User: How can a binder cover an exposed nonpolar patch while accommodating the charged side chains around it? That is the problem on my target, a TusA family sulfurtransferase from Intestinimonas.

Target: MAVEIDAMGRACPMPVVLAKQALDGGERDVTVVVDNQIAVENLTRLAESQGMTAVSAPREGGFAVRITGERRAAP

Starting 92-residue minibinder: SSSSSAKVRFYAEVAIFVLETFEDYLRKAREGGDDEEEFREALTILRYEFASFDEFFTNFYDDNYEEFKDDPEAREALRLYEKFKKELEALR

This is the structural model for those sequences.
């Protein structure tokens, strides 16, 4: 299931909080829309910490960061 | 453990991710070449983002002190926070 989270205009660290809540809740395909490069880097670091992939692309006024893959977890 | 203990661990993890990103961003800006204006612009952006994080982190610390002082990840978040804040202040 794919989830989109609108984090435009949200102050640091809210984009990471929202993404982490979704991933911890079991979402495997999460797109977070943000308005700055540091938020993109935060989300990329978060995805990598869980063995997932982050791909960013321009979105009007900002960036869309799509986090996908299998959660790195115990067998 | 209580729900406030799980909350502290969650936000401590977030804080560590953000502080490590701030350190990496600063490192890249310092290594980015000889363009003083570009470095100062990057520093301005970083200070703006850190101010927002700082408000979040100090409120989180104040609201959760009892659990904060005993959680190893929360203590690491505090160490990284103080380290980065000091680095940023030195770069005036």
């Amino acid at each position: 299931m794919a989830v989109e989270i609108d984090a435009m205009g949200r102050a640091c660290p809210m984009p990471v909080v929202l993404a982490k809540q979704a991933l911890d809740g079991g979402e495997r395909d999460v797109t977070v829309v943000v308005d700055n490069q540091i938020a993109v880097e935060n989300l990329t670091r978060l995805a990598e910490s869980q063995g997932m992939t982050a791909v960013s692309a321009p979105r009007e006024g900002g960036f869309a960061v799509r986090i996908t893959g299998e959660r790195r977890a115990a067998p | 453990s209580s729900s406030s203990s799980a909350k502290v661990r969650f936000y401590a993890e977030v804080a560590i991710f953000v502080l490590e990103t701030f350190e990496d961003y600063l490192r890249k800006a310092r290594e980015g070449g000889d363009d003083e204006e570009e470095f100062r612009e990057a520093l301005t952006i970083l200070r703006y983002e850190f101010a927002s994080f700082d408000e979040f982190f100090t409120n989180f610390y104040d609201d959760n002190y009892e659990e904060f002082k005993d959680d190893p990840e929360a203590r690491e978040a505090l160490r990284l926070y103080e380290k980065f804040k000091k680095e940023l202040e030195a770069l005036r």

Reply: The binder's first two helices lay hydrophobic side chains over the target's C12, P13, V17 and I38, while glutamates pair with its K20 and R45. All structures and effects of changes here are computed, not measured.

User: Should the first round's F10A, F17L and V18H be considered a downgrade from the start?

Reply: No, the prediction is essentially a lateral move. On helix 1, A10 gives up the target's V17, K20 and Q21, L17 trades target S49 for N42, and H18 hydrogen-bonds to that same asparagine. Losses and gains may cancel. The start remains the running best.

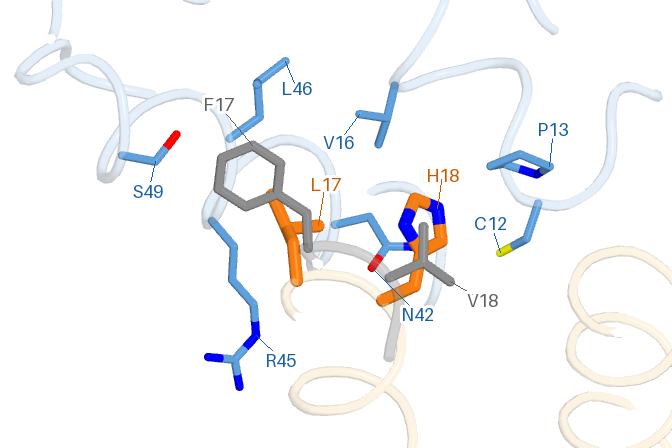
F17L and V18H near target C12, N42 and R45, with old side chains gray, new ones orange and target residues blue. These views use one predicted model apiece and draw its polar contacts as dashes; the text counts only contacts that most of the models share.

User: What happens to binding with F17V alone?

Reply: Binding is predicted to improve greatly, making this the running best. Valine keeps the target's R45 and L46 but no longer reaches S49. A compact nonpolar group may fit against this target helix better than a ring.

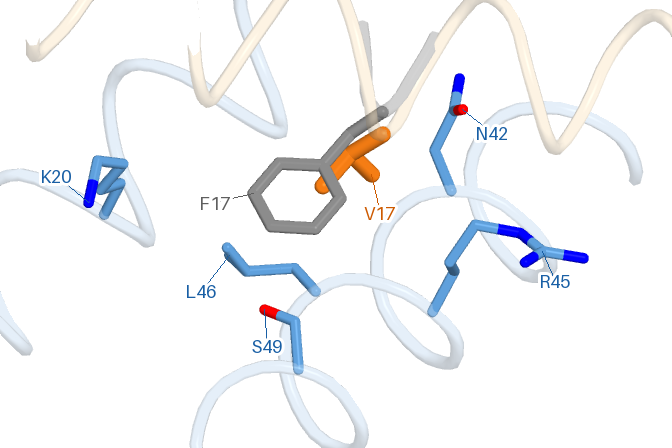
F17V beside target R45, L46 and S49.

User: Does S52D reduce affinity?

Reply: No, predicted affinity seems steady, so serine stays. This helix 2 position shifts its contact from target C12 to neighboring A11.

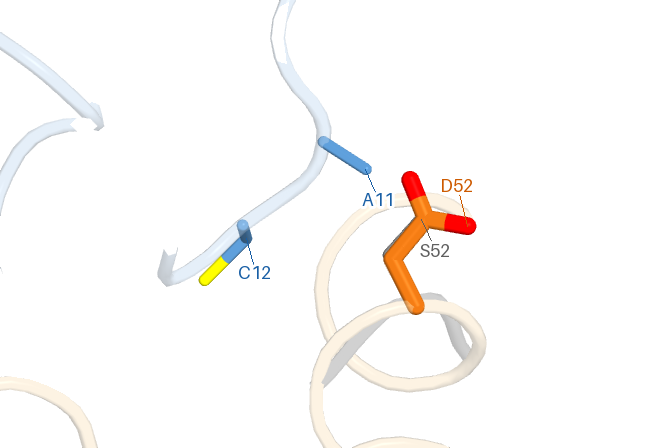
S52D beside target A11 and C12.

User: Does F53R give the target a stronger partner than the running best?

Reply: No, a far weaker one is predicted. On helix 2, F53 covers the target's C12 and P13. Arginine reaches A11 and hydrogen-bonds to the C12 backbone but leaves P13, while binder S52 loses C12. A polar bond apparently cannot replace the ring's packing on proline.

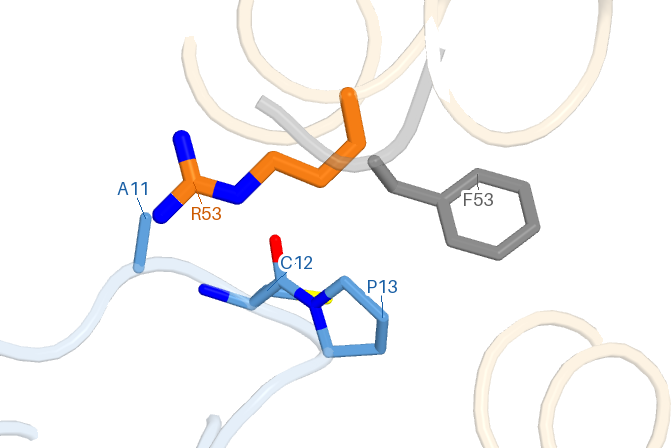
F53R beside target A11, C12 and P13.

User: Are F10L, V17Y and F53V together harmful or helpful?

Reply: Very harmful, as modelled. Binder L10 loses target V17, and V53 loses target P13, although Y17 gains a hydrogen bond to target S49. Thinner hydrophobic cover and renewed bulk at position 17 could both contribute.

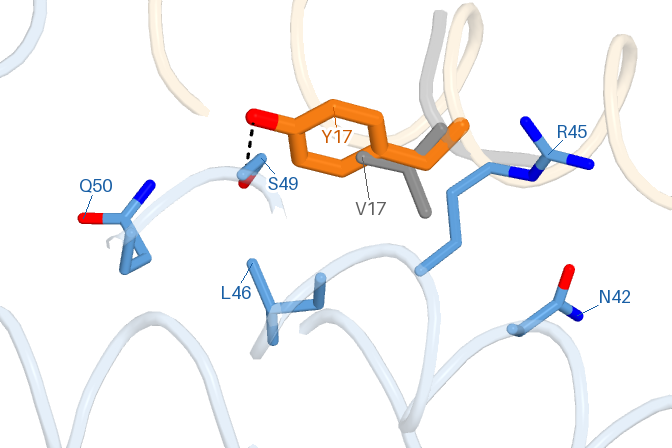
V17Y beside target R45, L46 and S49.

User: Is the variant with E13M, E20I and E49R a downgrade?

Reply: No, it is computed as a lateral move and is not kept. On helix 1, M13 and I20 still lie against target K20 and R45 without the salt bridges. On helix 2, R49 touches target N36 as well as I38. The bridges seem dispensable, unless other gains mask their loss.

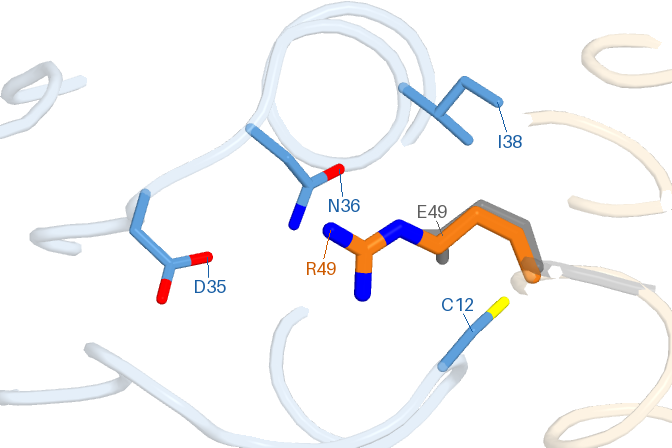
E49R beside target N36 and I38.

User: What happens to binding when the binder carries V17A?

Reply: It is expected to deteriorate sharply. Valine rests against target R45 and L46, whereas alanine only grazes N42 and R45. A lone methyl group is probably too small to fill the space.

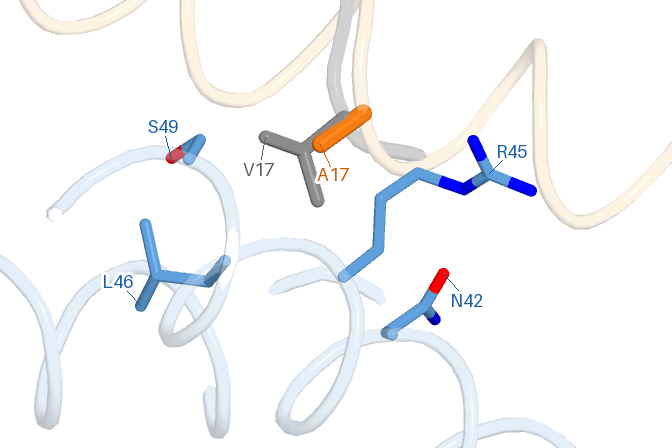
V17A beside target N42, R45 and L46.

User: Do F22H, L46V and F56G reduce affinity?

Reply: Yes, predicted affinity decreases. On helix 1, H22 keeps target I38 but loses C12. On helix 2, G56 abandons target P13, and position 46 only brushes I38 either way. Removing phenyl rings from the target's loop is a plausible cause, though no change is isolated.

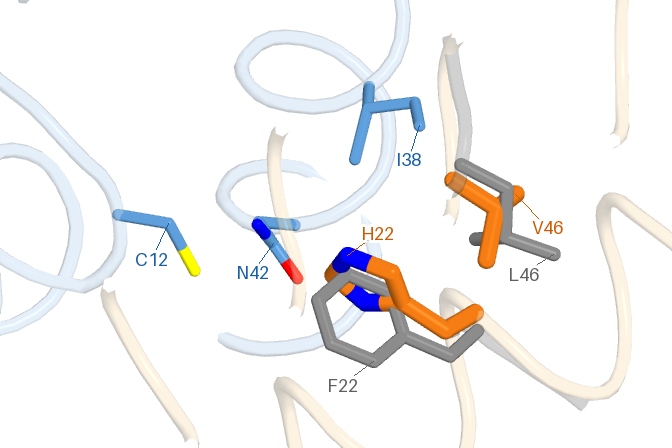
F22H and L46V near target C12, I38 and N42.

User: Would F10W, E20W and F22I make a stronger partner?

Reply: No, a much weaker one in the prediction. Binder W10 keeps phenylalanine's contacts and adds a hydrogen bond to target D24. However, W20 forfeits the salt bridge to target R45, and I22 leaves target C12 and I38. Those losses may outweigh the gain.

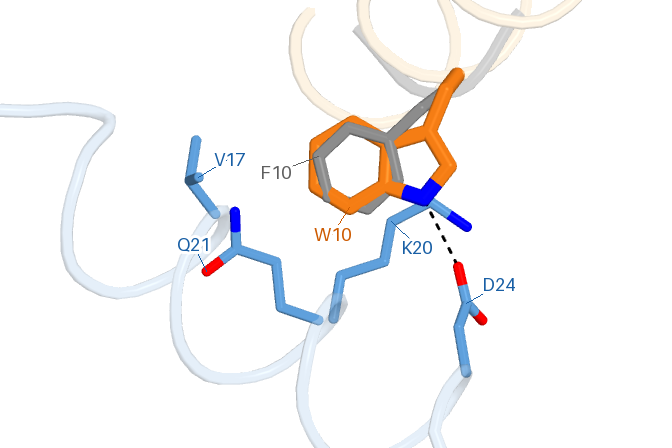
F10W beside target V17, K20, Q21 and D24.

User: Is E13D harmful or helpful?

Reply: Neither; it is modelled as roughly neutral, and glutamate stays. The shorter acid still touches target K20 and forms the salt bridge.

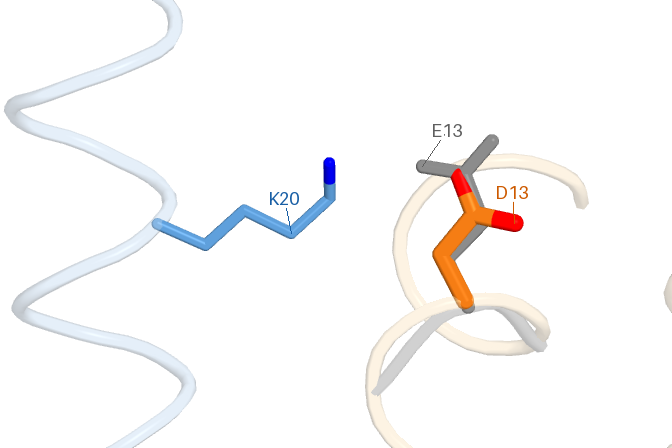
E13D beside target K20.

User: Should S2P, A42K and E76R count as a downgrade?

Reply: No, a predicted upgrade, and all three join V17 in the running best. They sit in the binder's opening loop, helix 2 and helix 3, respectively, with no lasting target contact before or after. Binder I45 loses its packing against target I38. The contacts do not explain the gain.

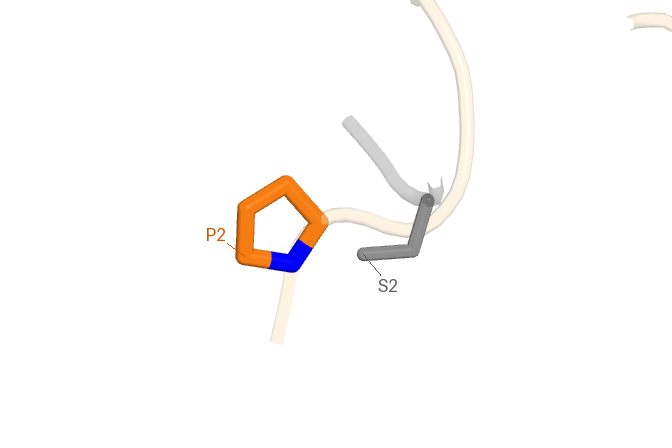
S2P, with the old binder laid onto the new pose and no target residue near enough to draw.

User: What happens to binding with K7I, S52D and T58L?

Reply: Predicted binding stays level, so none is kept. Binder D52 touches target A11 in addition to C12, while positions 7 and 58, on helices 1 and 2, remain out of regular contact.

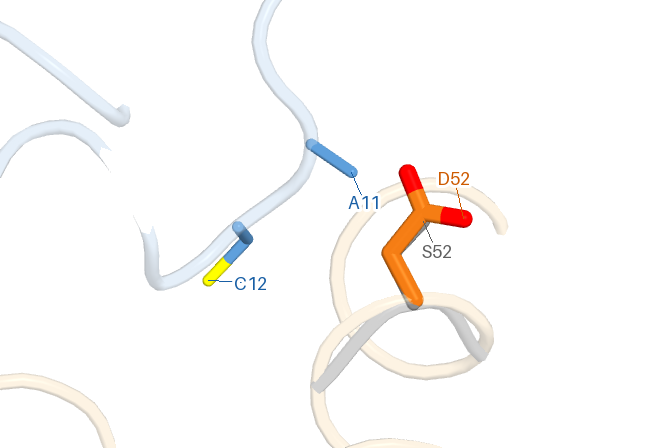
S52D near target A11 and C12.

User: Does F53I reduce affinity?

Reply: Yes, computed affinity falls. Isoleucine loses target P13 and scarcely reaches C12, though binder S52 gains a hydrogen bond to the C12 backbone. Hydrophobicity alone seems insufficient without the ring's reach and flat face.

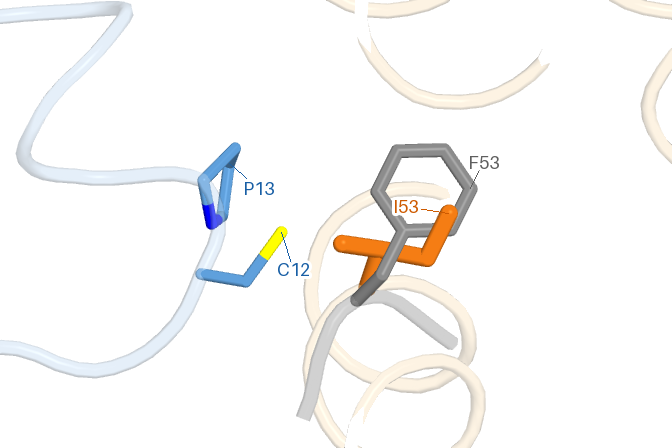
F53I beside target C12 and P13.

User: Does D24P give the target a stronger partner?

Reply: No, a weaker one is expected. Binder D24's salt bridge to target R45 disappears, as does binder T21's hydrogen bond to it, though the arginine now bonds to the binder's E20 backbone. Proline also lacks an amide hydrogen and may distort helix 1.

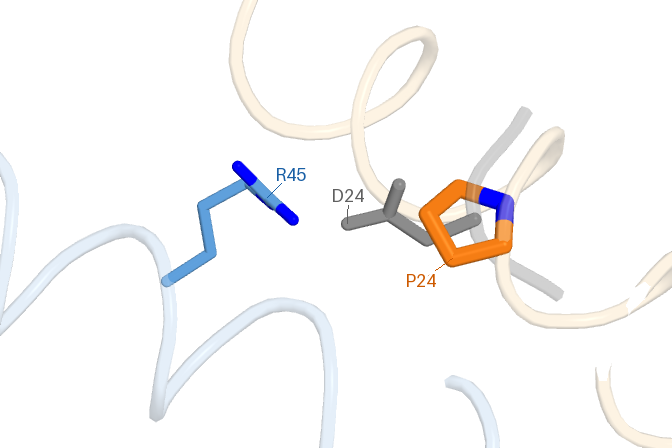
D24P beside target R45.

User: Are F10D, V17F and I45W harmful or helpful?

Reply: Strongly harmful, by prediction. Binder D10 merely skims target K20, giving up the target's V17 and Q21. F17 restores the ring disfavored earlier, again reaching target S49, and W45 on helix 2 loses a faint contact with target I38. The blame may be shared.

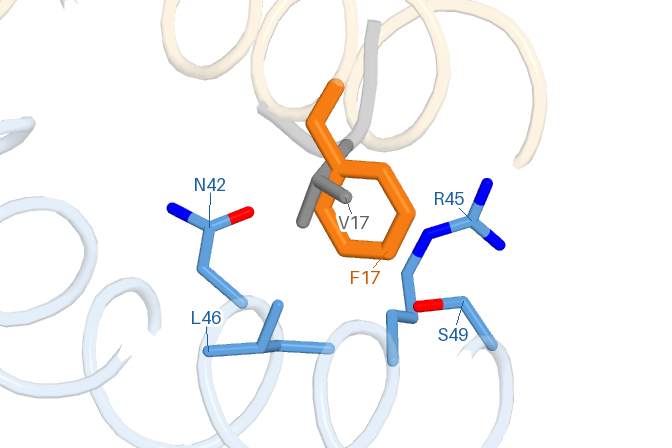
V17F beside target R45, L46 and S49.

User: Is S52D alone a downgrade from the present running best?

Reply: No, another predicted lateral move, and it is not adopted. Aspartate keeps target C12 and adds A11 without evident benefit.

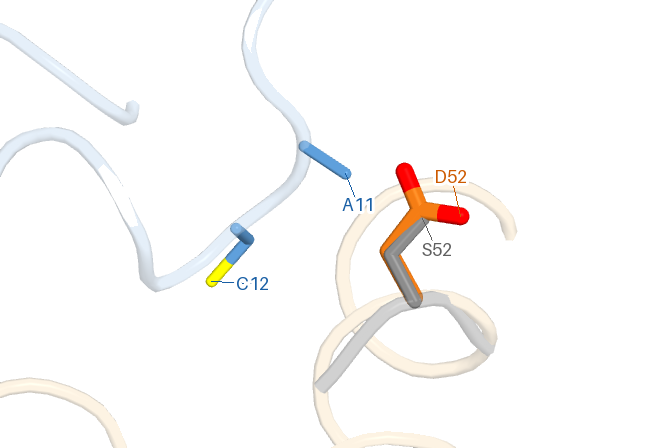
S52D with target A11 and C12.

User: What happens to binding with Y65A?

Reply: It is expected to stay level, and tyrosine remains. Neither side chain at this helix 2 position engages the target consistently.

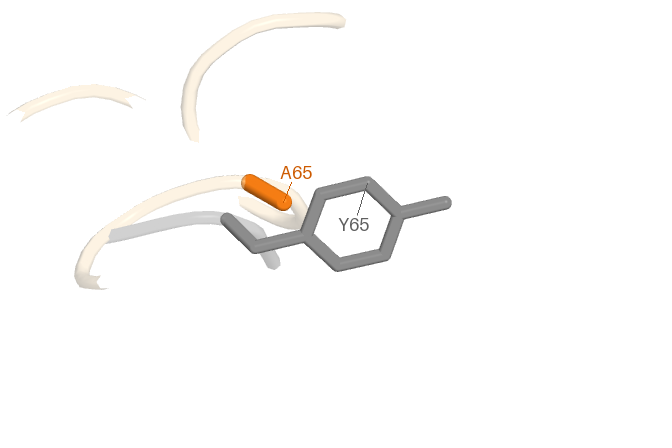
Y65A, with no target residue near enough to draw.

User: Which design is best overall?

Reply: The one carrying S2P, F17V, A42K and E76R. It is predicted to bind far better than the start, with a confidently modelled interface.

Final sequence: SPSSSAKVRFYAEVAIVVLETFEDYLRKAREGGDDEEEFREKLTILRYEFASFDEFFTNFYDDNYEEFKDDPEARRALRLYEKFKKELEALR

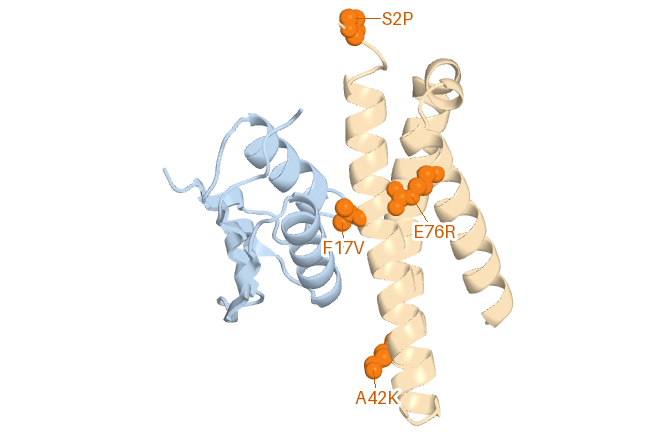
The final complex, with the target pale blue, the binder pale orange and side chains that differ from the start as orange spheres.

User: What does this target want from a binder?

Reply: The predictions most clearly favor valine at binder position 17, against target R45 and L46, and phenylalanine at 53, over target C12 and P13. Binder F10, F22 and F56 extend the nonpolar cover and look worth keeping, though they change only in combinations. Binder V14 and V18 add small hydrophobic contacts, and T21 hydrogen-bonds to target N42 and R45.

Acids at binder positions 13, 20 and 24 complement target K20 and R45, but 13 and 20 appear tolerant, as does 52. The predictions disfavor alanine or an aromatic ring at 17, arginine or isoleucine at 53, proline at 24, and giving up the ring on the target's loop in exchange for a hydrogen bond.